# Nanobody substitutions against a putative kinase inhibitor protein

The target was a putative kinase inhibitor protein from Methanomicrobiales, possibly a single domain of it. The site combined strand and helix surfaces with neighbouring loops and the N-terminus.

Target sequence: MEKLNVSLEFQDFPPEHTCNGGNLSPAITIEGIDESSSLAIMVFNPSVREVLSYCAWLVWDMPAARTIPAGIPEGKKIADPISAIQGLNDAGVIGWTGPSPGPGETHRYLFRVYGLDDFLQIPGGSGKTALLSALQGHILQYGETEAYASGAPLPAQAVPPKNR

Starting nanobody sequence: QVQLVESGGGSVQPGESLRLSCQASGRTFSYLVMAWYRQAPGKQRELVARIFKSGKTKYGDSAWGRFTISRDNTRNTVYLQMTSLNVEDTAVYYCNGNGLGSPESPDPVEYWGRGTQVTVSS

Structure prediction before any mutation:
Amino acid sequence: MEKLNVSLEFQDFPPEHTCNGGNLSPAITIEGIDESSSLAIMVFNPSVREVLSYCAWLVWDMPAARTIPAGIPEGKKIADPISAIQGLNDAGVIGWTGPSPGPGETHRYLFRVYGLDDFLQIPGGSGKTALLSALQGHILQYGETEAYASGAPLPAQAVPPKNR
Amino acid sequence: QVQLVESGGGSVQPGESLRLSCQASGRTFSYLVMAWYRQAPGKQRELVARIFKSGKTKYGDSAWGRFTISRDNTRNTVYLQMTSLNVEDTAVYYCNGNGLGSPESPDPVEYWGRGTQVTVSS
Repeated sequence: MEKLNVSLEFQDFPPEHTCNGGNLSPAITIEGIDESSSLAIMVFNPSVREVLSYCAWLVWDMPAARTIPAGIPEGKKIADPISAIQGLNDAGVIGWTGPSPGPGETHRYLFRVYGLDDFLQIPGGSGKTALLSALQGHILQYGETEAYASGAPLPAQAVPPKNR
Repeated sequence: QVQLVESGGGSVQPGESLRLSCQASGRTFSYLVMAWYRQAPGKQRELVARIFKSGKTKYGDSAWGRFTISRDNTRNTVYLQMTSLNVEDTAVYYCNGNGLGSPESPDPVEYWGRGTQVTVSS
């Protein structure tokens, strides 16, 4: 399986891509695309305390483009800014849900990009299990990258007094 | 874990035909993209043919029109039918499988066989 070189414009999430900020999907640059007809993207946050493998974004049937623009809107079928089909993430959103780490926390977000032989024909709004099953037998290329999201720093006076 | 074992290699004369087989053992063969690669002495490994879960095929430039890849998911076997062989087809032929570690895993995996020798000499 050939490697994709995947990159973001950042290594630490800026406010425009966070849940309580702008909540925009990031732009993604993909180098080394060769013979793939479509792309699929899965974004995971393994640091979420309530969910061991939290899925923030499911996308497929994108053209095999070098640049994925930022700000893909919510919805099952997208034509603008790029053609895409989106799935239901673990926040219950059909689209991107940005990071929301608690105070003093740092969460790792893993961006997985799959280059595929053809377009998948599964319905928009499908979950991560359906997308994983549909990827089987279609993967030509793979790449990944990561970014980190930090919550607000804990103030020195925010720590409760040691007396009880 | 998947293991791939190639067979059917050997020595043949130019113009003859040969059929390679690759037996997969272990977990679900039908979920893999299967391929044949070859490597001649002093050359880089090159794609010969690829077959997808759907049965869609893709051929490398050197194999076009002469070789046919097929798969039998019930026997966990992929085949390469080679016809009109010439001396330039002399190489080690490798079976390859690409997929995810399991139906529920997002992690990519790749499997390689040990290869089978094909020698074409007059």

All complexes were modelled, and the binding outcomes drawn from them are predictions, not measurements. Numbering runs sequentially along each chain, without an antibody scheme. Each design was made from, and compared with, the parent sequence, meaning the best binder found up to that point.

## 1. Pro103→Trp

Pro103→Trp in CDR3 lowered predicted affinity. Proline had grazed target Leu132 and Gln136, whereas tryptophan lay firmly against Leu132. However, binder Asn98 lost its hydrogen bond to the target Met1 backbone, and the backbone bond of binder Pro106 moved from target Tyr114 to Arg112. This rearrangement may have outweighed the added packing, which included binder Leu100 against target Tyr114.

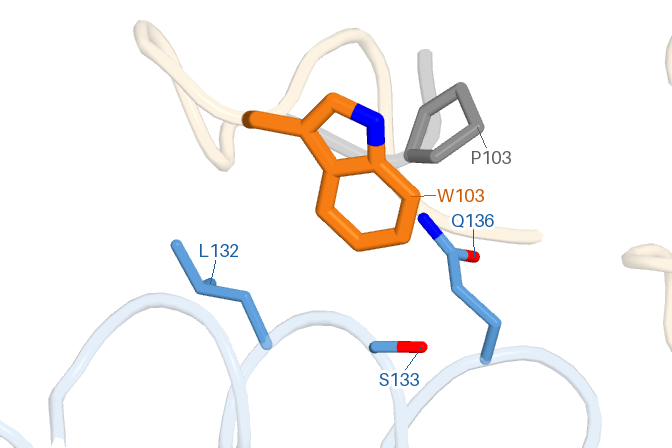
Pro103→Trp beside target Leu132, Ser133 and Gln136, with the old side chain gray, the new one orange and target residues blue. Dashes in these pictures mark polar contacts in a single prediction; the text goes by what most predictions agree on, which may be fewer bonds.

## 2. Ser105→Gly

Ser105→Gly in CDR3 caused a large predicted loss. Serine had only brushed target Leu132, yet the variant could not be placed reliably on the target. So slight a contact does not explain the result; glycine may have made the loop too flexible.

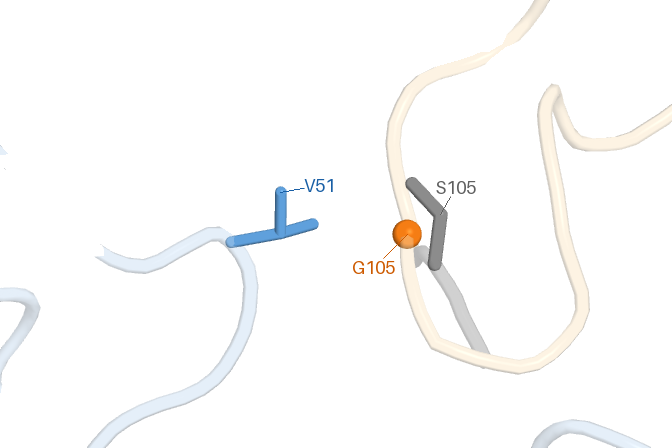
Ser105→Gly with target Val51.

## 3. Val33→Pro, Pro106→Arg and Pro108→Phe

With Val33→Pro in CDR1 and Pro106→Arg and Pro108→Phe in CDR3, computed binding fell sharply, and no dependable complex emerged. Val33 had rested on target Gly137 and His138, Pro106 on Phe44 and Arg112, and Pro108 on Met1 and Tyr142. Arginine near target Arg112 could be repelled, and moving prolines could reshape both loops, but no single substitution could be blamed.

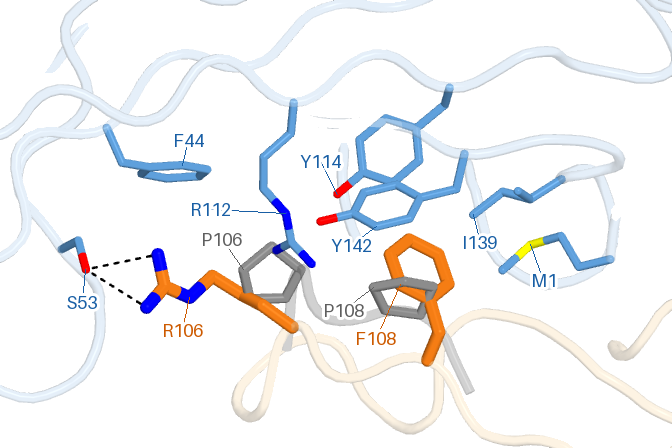
Pro106→Arg and Pro108→Phe near target Met1, Phe44, Arg112, Tyr114 and Tyr142.

## 4. Lys58→Asn

Lys58→Asn in CDR2 gave a predicted gain and was carried forward. Lysine had formed a salt bridge with target Glu35, while the shorter, neutral asparagine only skimmed Glu35 and Leu140. The contacts do not explain the gain, although exposed salt bridges often contribute little because water competes for both charges.

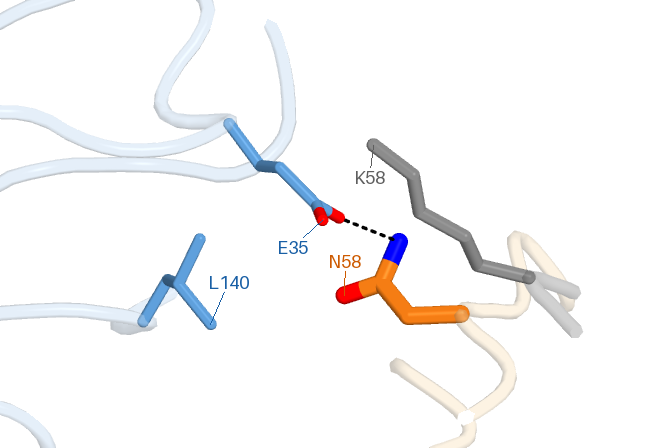
Lys58→Asn beside target Glu35 and Leu140.

## 5. Tyr31→Asp

Tyr31→Asp in CDR1 raised predicted affinity and joined Asn58 in the parent sequence. Both residues lay against target Gln136 and made a backbone-to-backbone hydrogen bond with Gly137. The aromatic ring therefore appeared dispensable. A small polar residue may suit this loop edge better, but the unchanged contacts left the cause open.

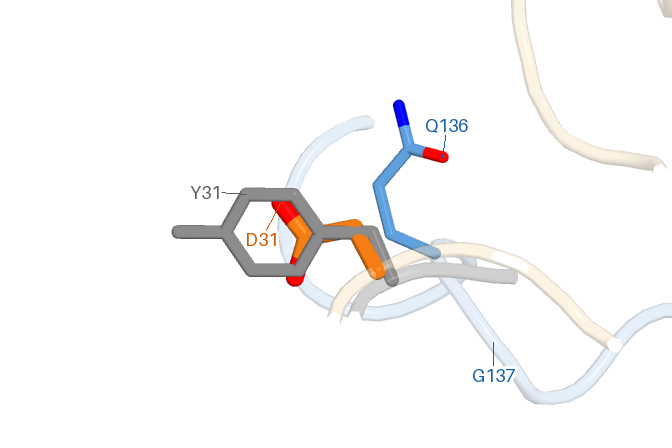
Tyr31→Asp beside target Gln136 and Gly137.

## 6. Asn98→Thr, Pro108→Phe and Glu110→Ile

The CDR3 combination of Asn98→Thr, Pro108→Phe and Glu110→Ile was expected to be a much weaker binder, and its placement was uncertain. All the original residues had met target Met1: Asn98 and Pro108 through packing, and Glu110 through a hydrogen bond to its backbone. Isoleucine has no side-chain group for such a bond, and phenylalanine may have crowded the N-terminus, but their effects were not separated.

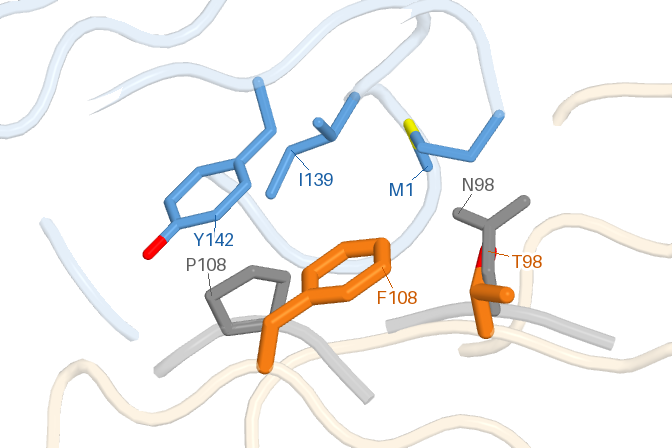
Pro108→Phe and Asn98→Thr near target Met1, Ile139 and Tyr142.

## 7. Val33→His

Computed binding went down steeply with Val33→His in CDR1. Valine had fitted against target Gly137 and His138, whereas histidine yielded no trustworthy binding mode. Glycine lets a partner approach the backbone closely, and a larger, polar ring probably did not fit there.

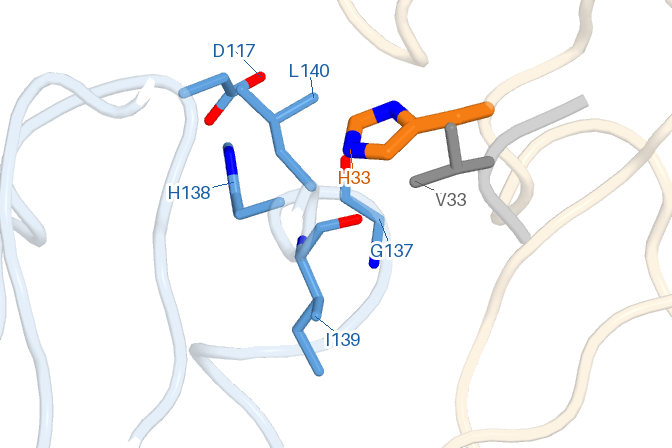
Val33→His beside target Asp117, Gly137, His138 and Leu140.

## 8. Phe52→Tyr

Phe52→Tyr in CDR2 produced a large predicted loss. Phenylalanine had nestled among target Asp117, His138 and Leu140; tyrosine kept Asp117 and Leu140 but lost His138. Binder Arg50 also lost a salt bridge with target Glu2, while binder Arg27 gained a hydrogen bond to target Gln136. The added hydroxyl may have been hard to accommodate, displacing the ring.

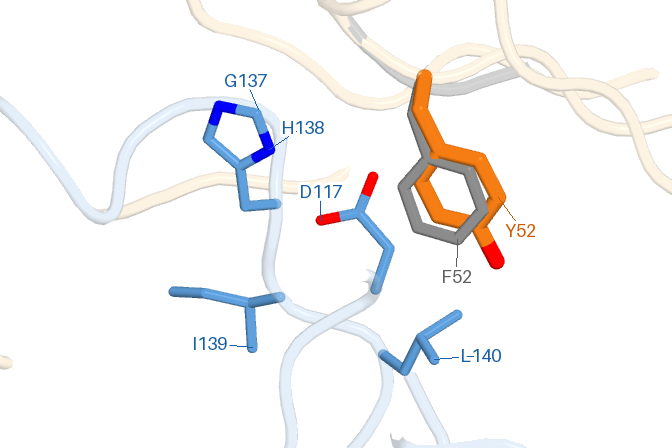
Phe52→Tyr among target Asp117, His138 and Leu140.

## 9. Asp31→Tyr, Lys56→Thr and Pro106→Asp

Together, Asp31→Tyr, Lys56→Thr and Pro106→Asp were expected to hurt binding severely, and modelling did not settle on a complex. The first reversed an earlier predicted gain, and the second replaced a CDR2 residue in light contact with target Asp117. The third put a charge where proline had met target Phe44 and Arg112. Burying that charge could be costly even near an arginine, although its share of the loss was unknown.

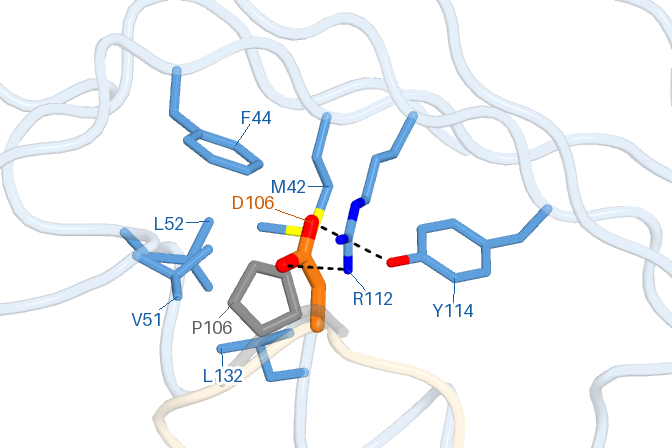
Pro106→Asp near target Phe44, Leu52, Arg112 and Tyr114.

## 10. Leu32→His

Predicted affinity fell with Leu32→His in CDR1. Either residue made only marginal contact with target Gly137. Elsewhere, binder Arg50 lost its salt bridge to target Glu2, and binder Leu100 came away from target Leu135. This suggested an indirect effect, with leucine perhaps supporting the binder's loops.

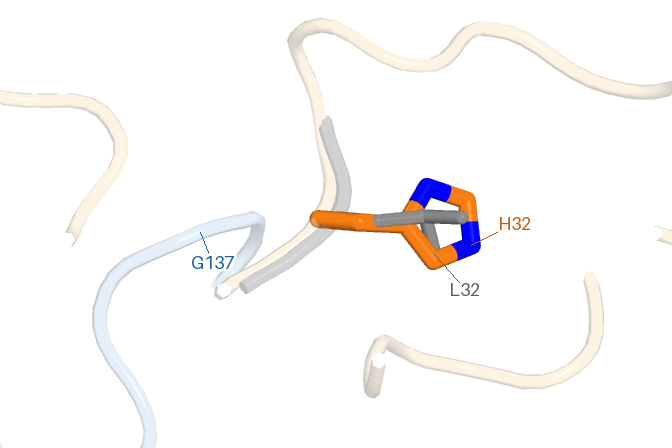
Leu32→His beside target Gly137.

## 11. Lys53→Thr

The design carrying Lys53→Thr in CDR2 was expected to be a weaker binder. Threonine preserved both the packing and the backbone-to-backbone hydrogen bond with target Gly137. The differences lay in CDR3, where Pro106 lost its packing against target Arg112 and its bond to Tyr114 but gained Leu132, and Leu100 reached target Tyr114. The local contacts did not account for the loss, though a β-branched residue might have altered the seating of the binder.

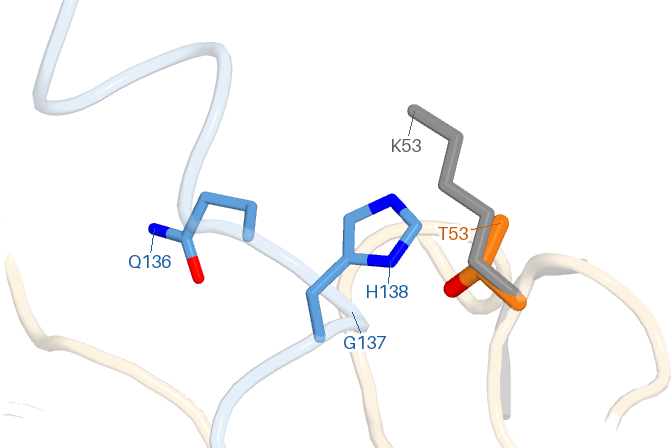
Lys53→Thr beside target Gln136, Gly137 and His138.

## 12. Ser105→Leu

Ser105→Leu in CDR3 left computed binding essentially unchanged and was not retained. Serine had been at the fringe of target Leu132, whereas leucine leaned on Arg112. Binder Pro106 traded its packing against target Arg112 for a backbone hydrogen bond to it and contact with Leu132. Alongside the glycine result, this suggested that having a side chain here mattered more than its size or polarity.

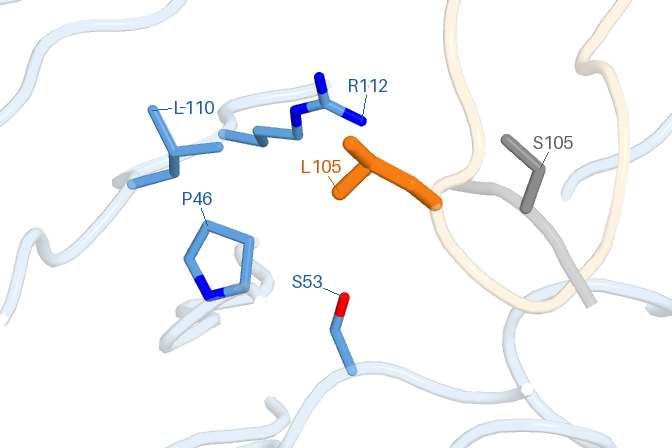
Ser105→Leu near target Pro46, Ser53, Leu110 and Arg112.

## 13. Arg50→Gln

Arg50→Gln in CDR2 sharply reduced predicted affinity, leaving no credible docked arrangement. Arginine had lain against target Leu140 and formed a salt bridge with Glu2, having paired with Glu35 in the starting design. Shorter and uncharged, glutamine probably could not serve both the hydrophobic surface and its acidic surroundings.

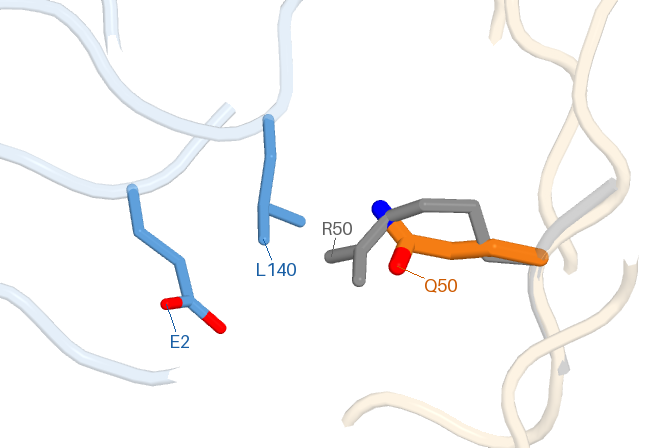
Arg50→Gln near target Glu2 and Leu140.

## 14. Leu100→Asp

Leu100→Asp in CDR3 brought a large predicted loss. Leucine had sat against target Leu135, Gln136 and Ile139, with a backbone hydrogen bond to Gln136. The variant bound differently in the model, with aspartate forming a salt bridge to target Arg108, touching Leu110 and approaching the like-charged Glu144. The original, largely hydrophobic patch probably could not accept a carboxylate.

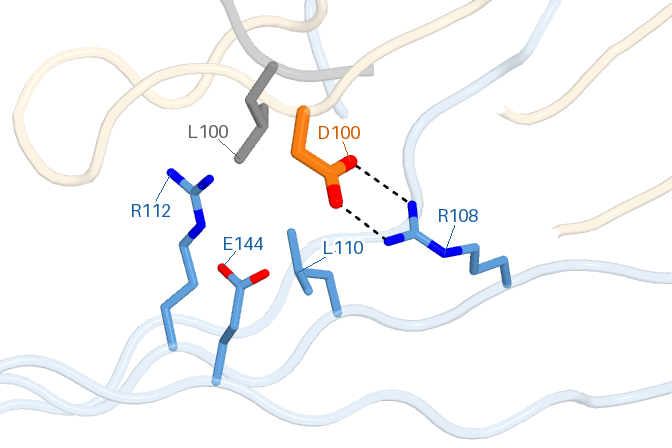
Leu100→Asp with target Arg108, Leu110, Arg112 and Glu144.

## 15. Phe29→Ile, Ser102→Gly and Glu104→Asp

Computed binding went up with Phe29→Ile in CDR1 and Ser102→Gly and Glu104→Asp in CDR3, and all were carried forward. Position 29 had no persistent target contact before or after, and position 102 still just reached target Gln136. Asp104 lightly touched target Thr129 as well as Leu132, which glutamate had also brushed. These minor differences did not explain the gain. Loop shape may have contributed, but no substitution could be credited alone.

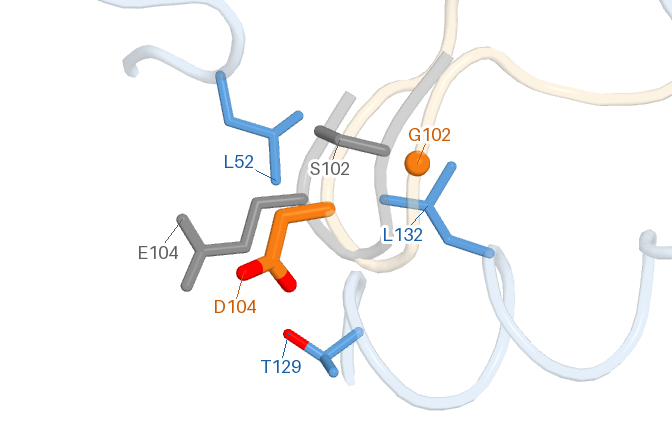
Glu104→Asp and Ser102→Gly near target Leu52, Thr129 and Leu132.

## 16. Pro106→Leu

Pro106→Leu in CDR3 was expected to hurt binding greatly. Proline had fitted against target Phe44, Leu52 and Arg112, with a backbone hydrogen bond to Tyr114. Leucine lost Leu52 but kept the rest, added packing with target Met42 and Leu132, and made backbone bonds to target Glu50 and Arg112. The broader contacts did not explain the loss. Proline's ring may have held the loop in its binding shape, consistent with the predicted losses in the combined designs that replaced it.

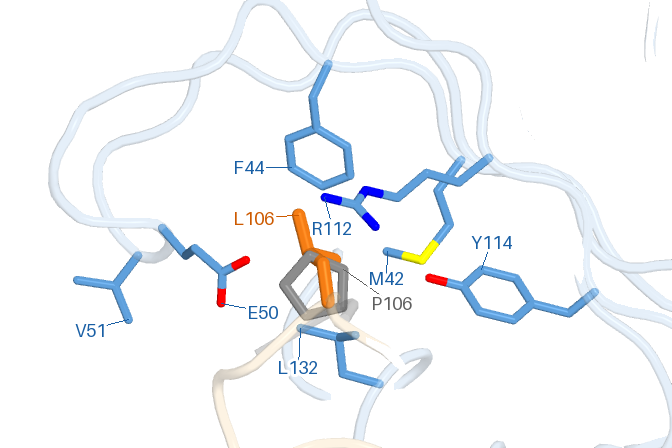
Pro106→Leu among target Met42, Phe44, Glu50, Arg112, Tyr114 and Leu132.

## The best design and what the predictions favored

The best design overall was design 15, which carried Phe29→Ile, Tyr31→Asp, Lys58→Asn, Ser102→Gly and Glu104→Asp. It was expected to be a much stronger binder than the starting nanobody, and its interface was modelled with confidence.

Final sequence: QVQLVESGGGSVQPGESLRLSCQASGRTISDLVMAWYRQAPGKQRELVARIFKSGKTNYGDSAWGRFTISRDNTRNTVYLQMTSLNVEDTAVYYCNGNGLGGPDSPDPVEYWGRGTQVTVSS

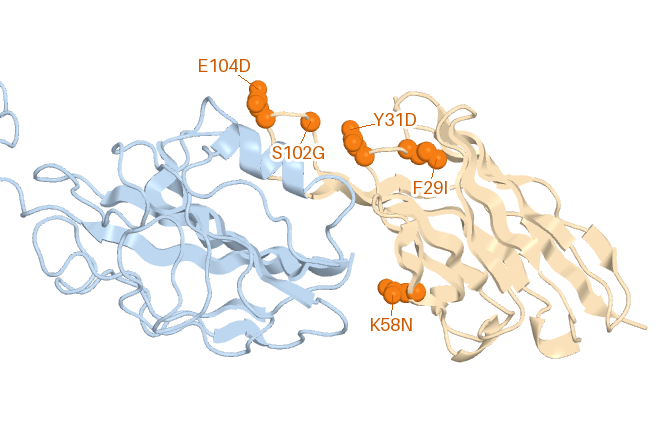
The final complex, with the target pale blue, the binder pale orange and side chains that differ from the start as orange spheres.

Along target Gln136 to Leu140, the predictions favored a close fit: compact Val33, an unmodified phenyl ring at binder position 52, and hydrophobic Leu100 against target Leu135 and Ile139. Binder Asp31 and Lys53 supplied backbone bonds to target Gly137. A long, basic Arg50 was preferred over glutamine beside target Leu140, although its salt bridge was absent from the final model.

In CDR3, the models favored rigid Pro106 against target Phe44 and Arg112. Binder Asp107, never varied, paired with target Arg112, while Asn98, Pro108 and Glu110, varied only in combinations, held target Met1.

The predictions argued against larger or more polar groups at binder positions 33 and 52, a negative charge at 100, glycine at 105, and replacement of Leu32, Lys53 or the CDR3 prolines with the residues tried. Extra contacts did not ensure higher predicted affinity. The predicted gains came from smaller side chains at the margins, with the central contacts preserved.